# Substitutions in a minibinder against a DP-EP family protein

The target is a DP-EP family protein from Oxalobacteraceae.

Target sequence: MSKLTASTQFLNVLVQVKPGTKPGTQYTVQTAPAIPYVTQPDTVINYQIYDTSGFDIVFTGVTVVPADNDQLSPASVSISGKQLTFTDANTKSITFNIILNFKDKDGVEFSHDPQIQNDPQS

Starting binder: QELGYEDYDPSDGDFDFKFPYKPHAGLNSPEVILEKMRQIREWARETLGIPAENVRFRVDKKENTLYVYMKEN

Co-folded model of the target and the binder:
Amino acid sequence: MSKLTASTQFLNVLVQVKPGTKPGTQYTVQTAPAIPYVTQPDTVINYQIYDTSGFDIVFTGVTVVPADNDQLSPASVSISGKQLTFTDANTKSITFNIILNFKDKDGVEFSHDPQIQNDPQS
Amino acid sequence: QELGYEDYDPSDGDFDFKFPYKPHAGLNSPEVILEKMRQIREWARETLGIPAENVRFRVDKKENTLYVYMKEN
């Protein structure tokens, strides 16, 4: 029962937010990994804000393209705003474009547009 | 173990967030349910720093959903 069919992949993606270095860009976002690679069915994907350079940044949600896919679940944002969690069925080899949405304590909204790569294995 | 797995009532809890987990294989076996709970609890502790007492589960077999409730430290 604890073999491959019972195994769950967990992908924790670390999110770092820094001040922007150019005028007009208030924040820049990096993730580690930059592109999560999903290799198991029913994978749990968690984006975790771990470093915000002292700013108070939270997730406000995620937008997925394509919106009506059959792979990614609706996402949940923790009450702290520091975790964004969803699951990926990973039954199709597809690359998702997602938009991670954030705000700071003053209500300034910004986003980061990463990808997620499915690789269903047999 | 009467059910063979946890059956948490969230109305009594002070947990910060929940997420639904809907595996393709379903949640029809207590063995599968318990293994998923163990894996999630281990991940929560090791990756999120959330101790086991701050993770709770509720199973909704009609919806094929394992609800995971967590309280962040």

Every structure here is computed, and every effect comes from comparing predicted interfaces, not from measurement.

## 1. W43Y and L48T

Both positions lie on the binder's first helix. Trp43 rests against target Phe10, Val44 and Asn46, while Leu48 grazes target Asn12, Asn46 and Gln83. The likely effect of W43Y with L48T is weaker predicted binding, so the starting design remains the running best. The candidate cannot be placed reliably on the target. Losing the broad indole may be responsible, but the substitutions cannot be separated.

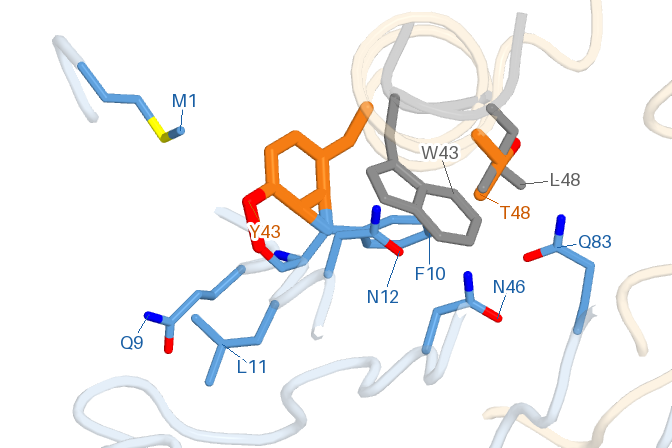
W43Y and L48T near target Phe10, Asn12 and Asn46, with old side chains gray, new ones orange and target residues blue. The close-ups each come from a single predicted structure, whose polar contacts are dashed; only those that persist from model to model count as bonds in the text.

## 2. P20Q

Pro20, in the binder's first strand, brushes target Ser76 and Thr87. With P20Q in place, the binder is predicted to match the running best, and the substitution is not kept. Glutamine only skims target Ser73 and Thr87, suggesting that this side chain contributes little.

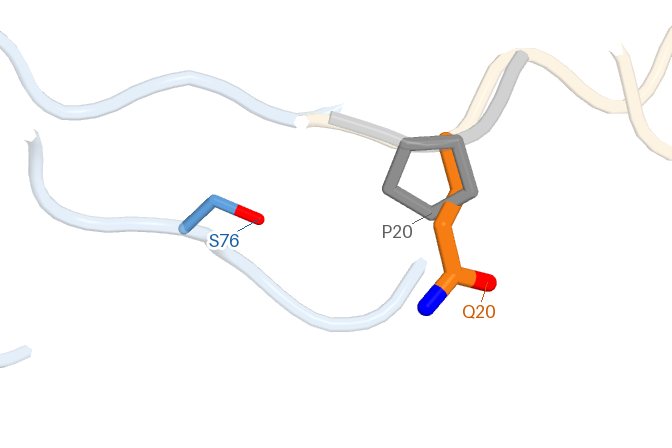
P20Q beside target Ser76.

## 3. F19S and Q39H

The binder's strand residue Phe19 lies against target Val44 and Thr85. On its helix, Gln39 hydrogen-bonds to target Ala6 and Thr8 and leans on Ser7 and Phe10. According to the prediction, F19S with Q39H makes the binder far worse at holding the target, and both are dropped. No convincing binding mode emerges, plausibly because aromatic packing and hydrogen bonding are disturbed together.

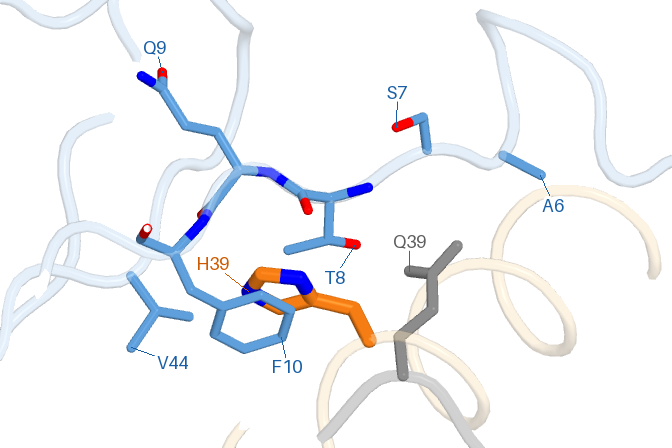
Q39H laid onto the earlier design's pose, near target Ala6, Thr8 and Phe10.

## 4. E35S

Glu35, on the binder's helix, just reaches target Ala6. The E35S variant is expected to bind about as well as the running best, which stays unchanged. Serine settles against target Thr5, while binder His24 loses its packing with target Asp42, apparently for no net benefit.

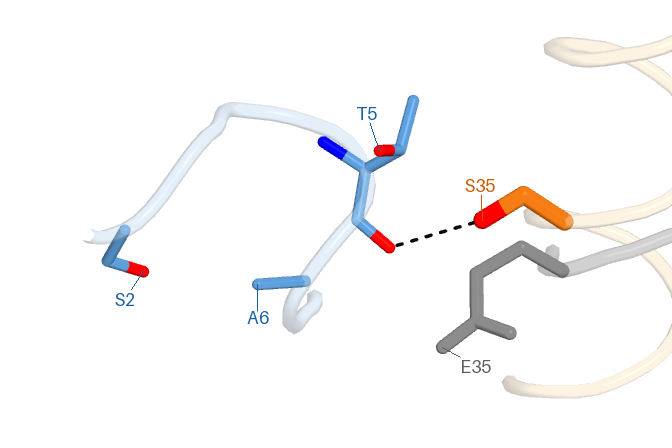
E35S near target Thr5 and Ala6.

## 5. P20A and E35Q

Binder Pro20 has only glancing contact with target Ser76 and Thr87, as binder Glu35 does with target Ala6. With P20A and E35Q, the modeled complex seems just as tightly bound, and neither is kept. Alanine stays peripheral. The new glutamine hydrogen-bonds to target Thr5, but binder Gln39 loses its bond to the target's Ala6 backbone, so the changes may cancel.

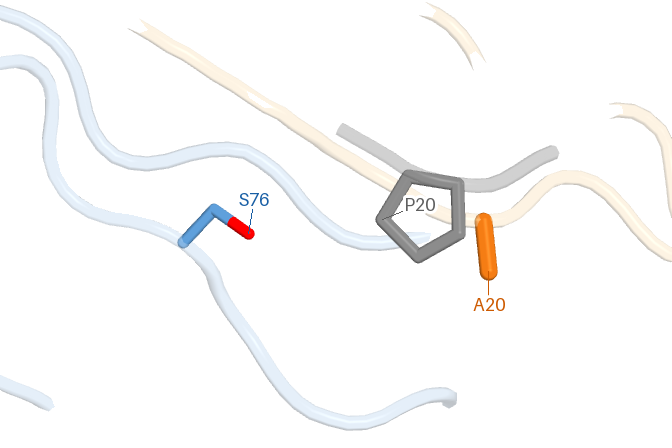
P20A beside target Ser76.

## 6. I40F

Ile40 projects from the binder's helix onto target Phe10. Modeling suggests that, upon I40F, the binder gains affinity, and this candidate becomes the running best. Phenylalanine keeps the old contact and also reaches target Val44, so the larger ring probably covers this hydrophobic patch more completely. Elsewhere, target Asp42 gains a hydrogen bond from the backbone of binder Ala25 and loses some contact with binder His24.

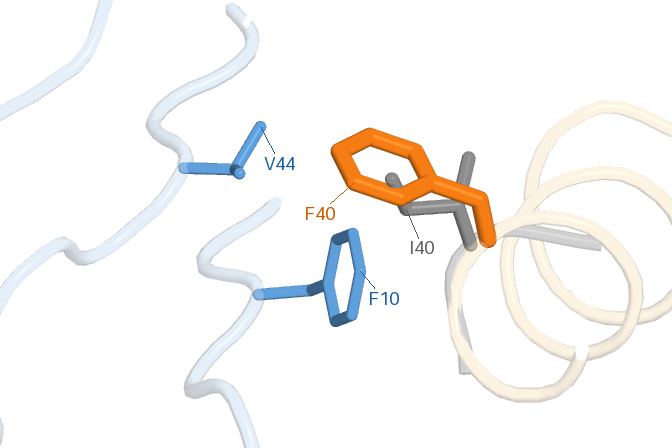
I40F with target Phe10 and Val44.

## 7. E35Q

In the running best, the binder's Glu35 has no consistent partner on the target. The likely effect of E35Q is that predicted binding gets neither stronger nor weaker, so glutamate stays. Glutamine rests against target Thr5, but contact with this probably flexible terminal loop again seems to add little.

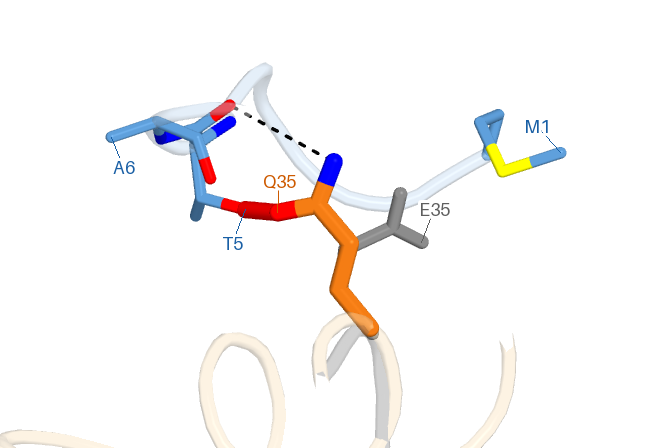
E35Q near target Thr5 and Ala6.

## 8. Y21V

Tyr21, on the binder's strand, hydrogen-bonds to the backbone of target Asp42 and covers target Val44 and Thr87. With Y21V in place, the binder is predicted to underperform the running best. Of those partners, valine keeps only Thr87. It suits a strand, but presumably lacks the reach to span this site as tyrosine does.

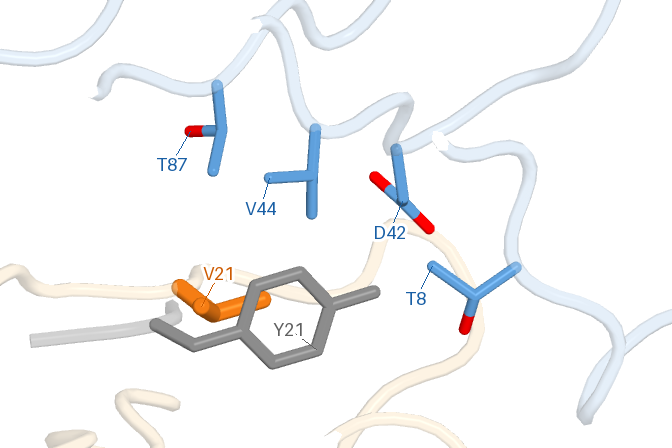
Y21V with target Asp42, Val44 and Thr87.

## 9. F19D and Q39W

Binder Phe19 now contacts target Val44, Thr85, Phe86 and Thr87, while binder Gln39 hydrogen-bonds to target Thr8 and touches Phe10. According to the prediction, F19D with Q39W makes the binder much worse at holding the target. The candidate finds no dependable docking position. Burying a carboxylate would be costly and tryptophan may crowd the target's loop, so either could contribute.

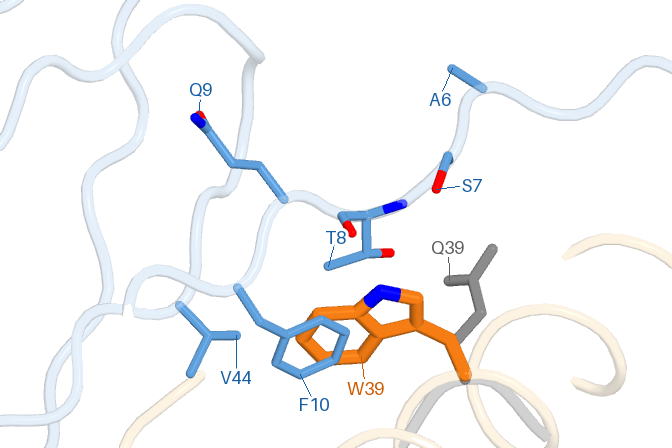
Q39W laid onto the earlier design's pose, near target Ser7, Thr8 and Phe10.

## 10. K18M

Lys18, on the binder's strand, hydrogen-bonds to target Ser76 through its backbone. The K18M variant is expected to bind more tightly than the running best, and is carried forward alongside I40F. Methionine keeps the same bond, so its own contacts do not explain the gain. The effect may be indirect: binder Phe17 picks up target Gln83 and binder His24 recovers its contacts with target Asp42, although binder Phe19 loses some packing.

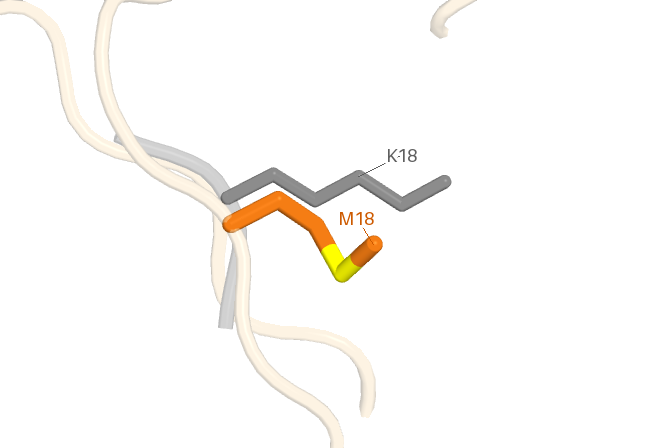
K18M, with no target residue close enough to be drawn.

## 11. F17S and F19S

These rings share one face of the binder's strand. Phe17 spreads over target Ser76, Val77, Ser78, Gln83 and Thr85, and Phe19 over target Val44 and Thr85. With F17S and F19S, the modeled complex seems far more loosely bound. Its geometry becomes uncertain, probably because serines cannot replace so much packing surface, though Phe17's own share is unresolved.

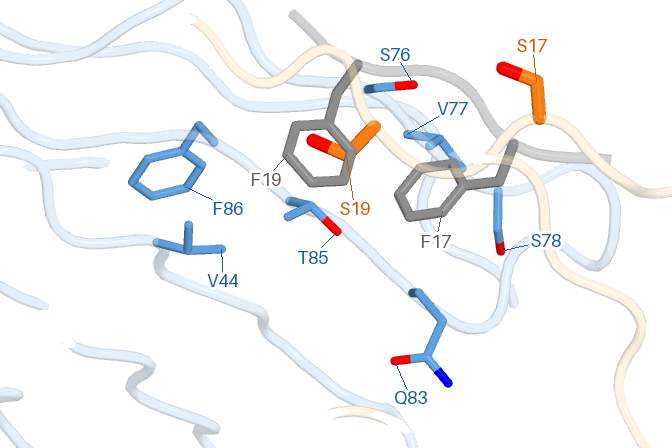
F17S and F19S near target Val44, Ser78, Gln83 and Thr85.

## 12. D16G and P23V

Both positions are in binder loops. Asp16 sits against target Ile79 and shares a backbone hydrogen bond with it, while Pro23 grazes target Asp42. Modeling suggests that, upon D16G and P23V, the binder gains affinity, and both join the running best.

Glycine largely lets go of target Ile79, and valine stays marginal. However, binder Glu72 gains a hydrogen bond to the target's Ile79 backbone and settles against its Ser80. A more flexible loop or the removal of a nearby negative charge might let Glu72 approach, but neither substitution can be credited alone.

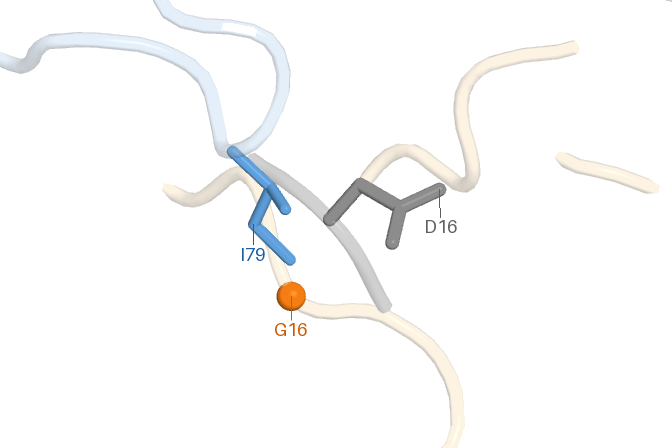
D16G beside target Ile79.

## 13. Q39Y

From the binder's helix, Gln39 hydrogen-bonds to the backbone and side chain of target Thr8 and leans on target Phe10. The likely effect of Q39Y is that predicted binding gets weaker. Tyrosine lies across target Ala6, Ser7, Thr8 and Phe10 but forfeits those bonds. Broader contact apparently cannot replace an amide that both donates and accepts hydrogen bonds along this loop.

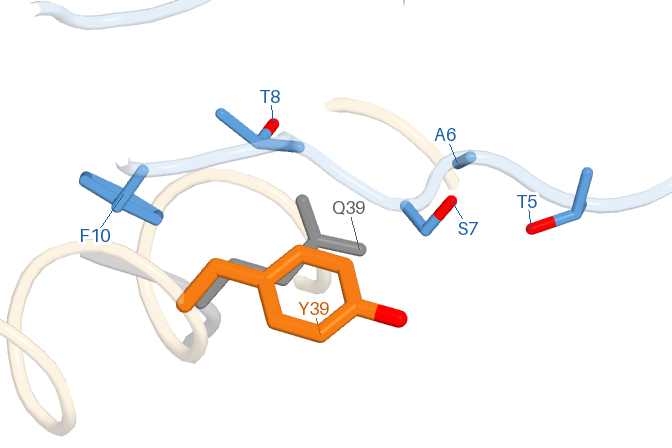
Q39Y with target Ala6, Ser7, Thr8 and Phe10.

## 14. V23Q and E72L

Binder Val23 brushes target Asp42. Near the binder's C terminus, Glu72 hydrogen-bonds to target Ser78 and Ser80 and to the backbone of Ile79 and Ser80. With V23Q and E72L in place, the binder is predicted to fall far short of the running best. Glutamine remains peripheral, leucine makes only faint contact, and the binder shifts on the target. Losing a carboxylate suited to hydroxyls and backbone amides is the likelier cause, though it is not isolated.

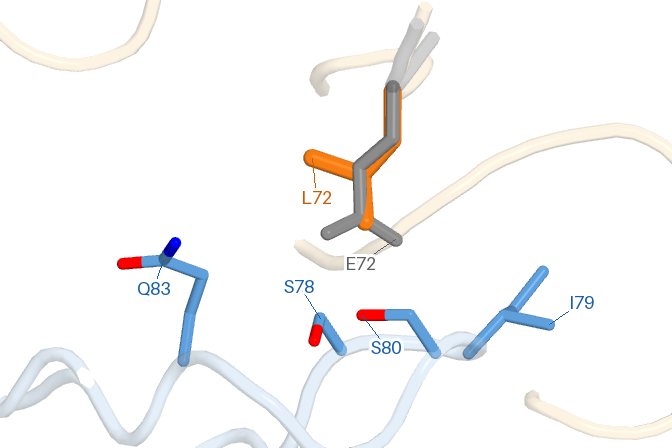
E72L near target Ser78, Ile79 and Ser80.

## 15. F40Y and L48H

On the binder's helix, Phe40 covers target Phe10 and Val44, and Leu48 skims target Asn46, Gln48 and Gln83. According to the prediction, F40Y with L48H makes the binder far worse at holding the target. Tyrosine keeps the same partners and histidine rests on target Gln83, so their contacts do not explain the drop. Either may put a polar group where it is costly to strip away water.

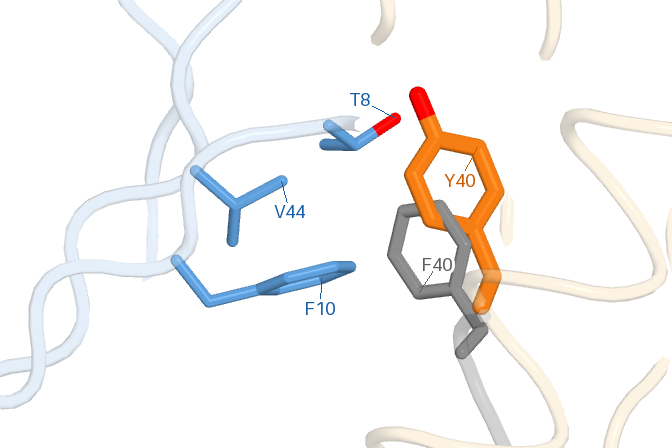
F40Y with target Thr8, Phe10 and Val44.

## 16. K22N and L48Y

Lys22, on the binder's strand, just reaches target Asp42, and binder Leu48 sits loosely by target Asn46, Gln48 and Gln83. The variant with K22N and L48Y is expected to bind much less tightly than the running best. Tyrosine hydrogen-bonds to target Asn46 and meets Gln83, but binder Thr47 loses target Asn12. Asparagine stays marginal. The ring may unsettle the helix, or lysine's charge may be missed near target Asp42.

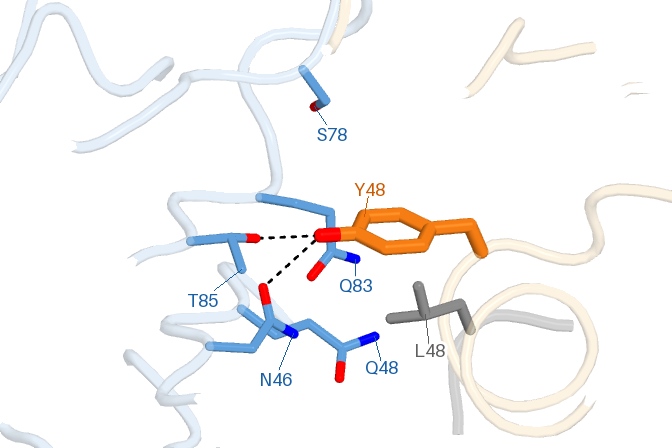
L48Y near target Asn46, Gln48 and Gln83.

## 17. F40V

The binder's Phe40 bridges target Phe10 and Val44. With F40V, the modeled complex seems more loosely bound. Valine touches only target Phe10, as the original isoleucine did, which supports the idea that this position benefits from reaching across the whole patch.

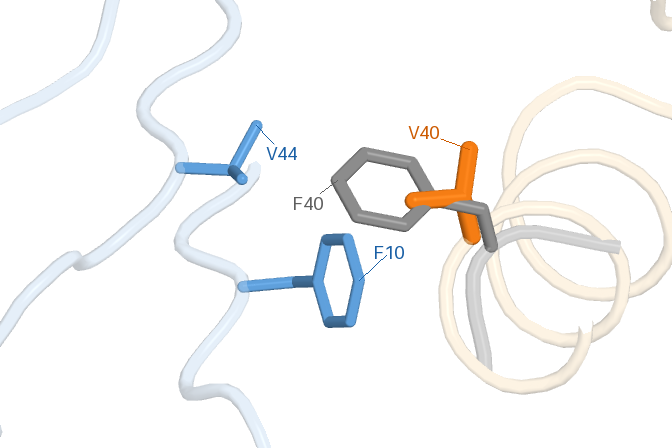
F40V with target Phe10 and Val44.

## 18. F19S

In the running best, binder Phe19 makes steady contact only with target Thr85. Modeling suggests that, upon F19S, the binder loses a great deal of affinity. Serine hydrogen-bonds to the backbone of target Pro74 and Thr85, but binder Met18 loses its bond to target Ser76, and binder Phe17 and Trp43 lose packing. The ring probably seats the whole strand, and its loss could suffice to explain the earlier candidates containing F19S.

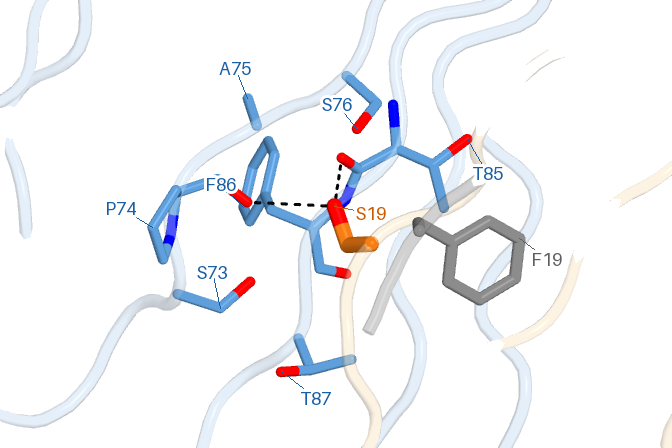
F19S near target Pro74, Ser76 and Thr85.

## 19. E6V and H24R

Of these binder loop residues, Glu6 has no lasting target contact, while His24 nestles against target Asp42 and hydrogen-bonds to it through both backbone and side chain. The likely effect of E6V with H24R is weaker predicted binding, and neither is kept. Arginine forms a salt bridge with target Asp42 in place of histidine's bonds. Close fit may matter more than charge here, although an indirect effect of E6V cannot be excluded.

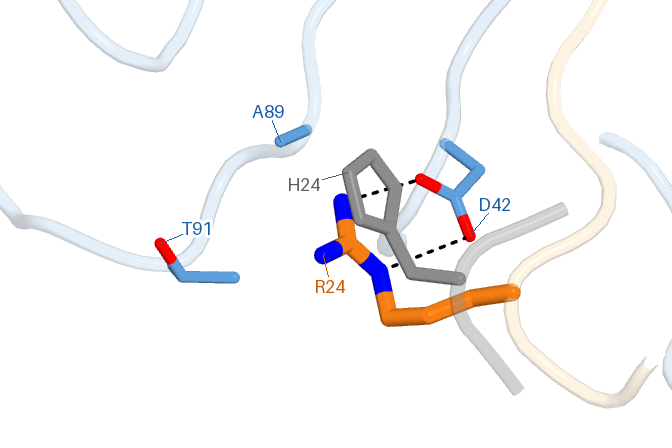
H24R near target Asp42, Ala89 and Thr91.

## The overall best and what this target wants

The best design carries D16G, K18M, P23V and I40F. It is predicted to bind far better than the start, with a confidently modeled interface.

Final binder: QELGYEDYDPSDGDFGFMFPYKVHAGLNSPEVILEKMRQFREWARETLGIPAENVRFRVDKKENTLYVYMKEN

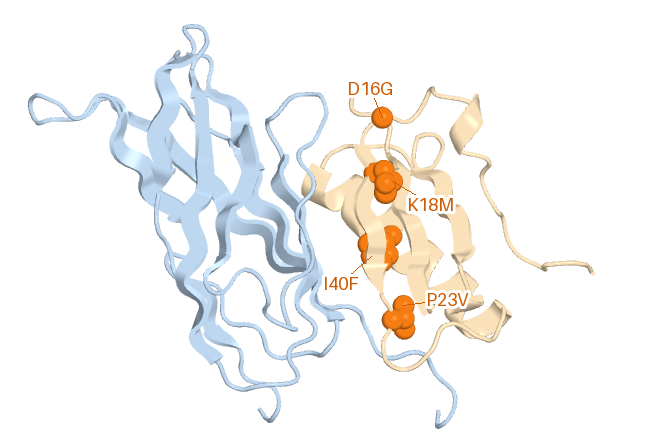
The final complex, with the target pale blue, the binder pale orange and side chains that differ from the start as orange spheres.

The predictions favor aromatic side chains laid across the target's strands. On the binder's helix, that means Phe40 over target Phe10 and Val44, with Trp43 alongside. On its strand, it means Phe19 against target Thr85, Tyr21 reaching target Asp42, and Phe17 near target Ser78 and Gln83. The evidence is firmest for binder positions 19, 21 and 40, each changed alone.

Around this core, the predictions favor well-placed hydrogen bonds: binder Gln39 to target Thr8 and, judging from paired substitutions, binder His24 to target Asp42 and binder Glu72 to the target's Ser78–Ser80 loop. They also prefer methionine at binder position 18, and Gly16 with Val23, perhaps for indirect reasons.

They disfavor shrinking the binder's aromatics or trading its hydrogen bonds for bulk. Replacing binder Leu48 warrants caution, although it was never changed alone. The substitutions tried at binder positions 20 and 35 make little difference, even when they add contacts.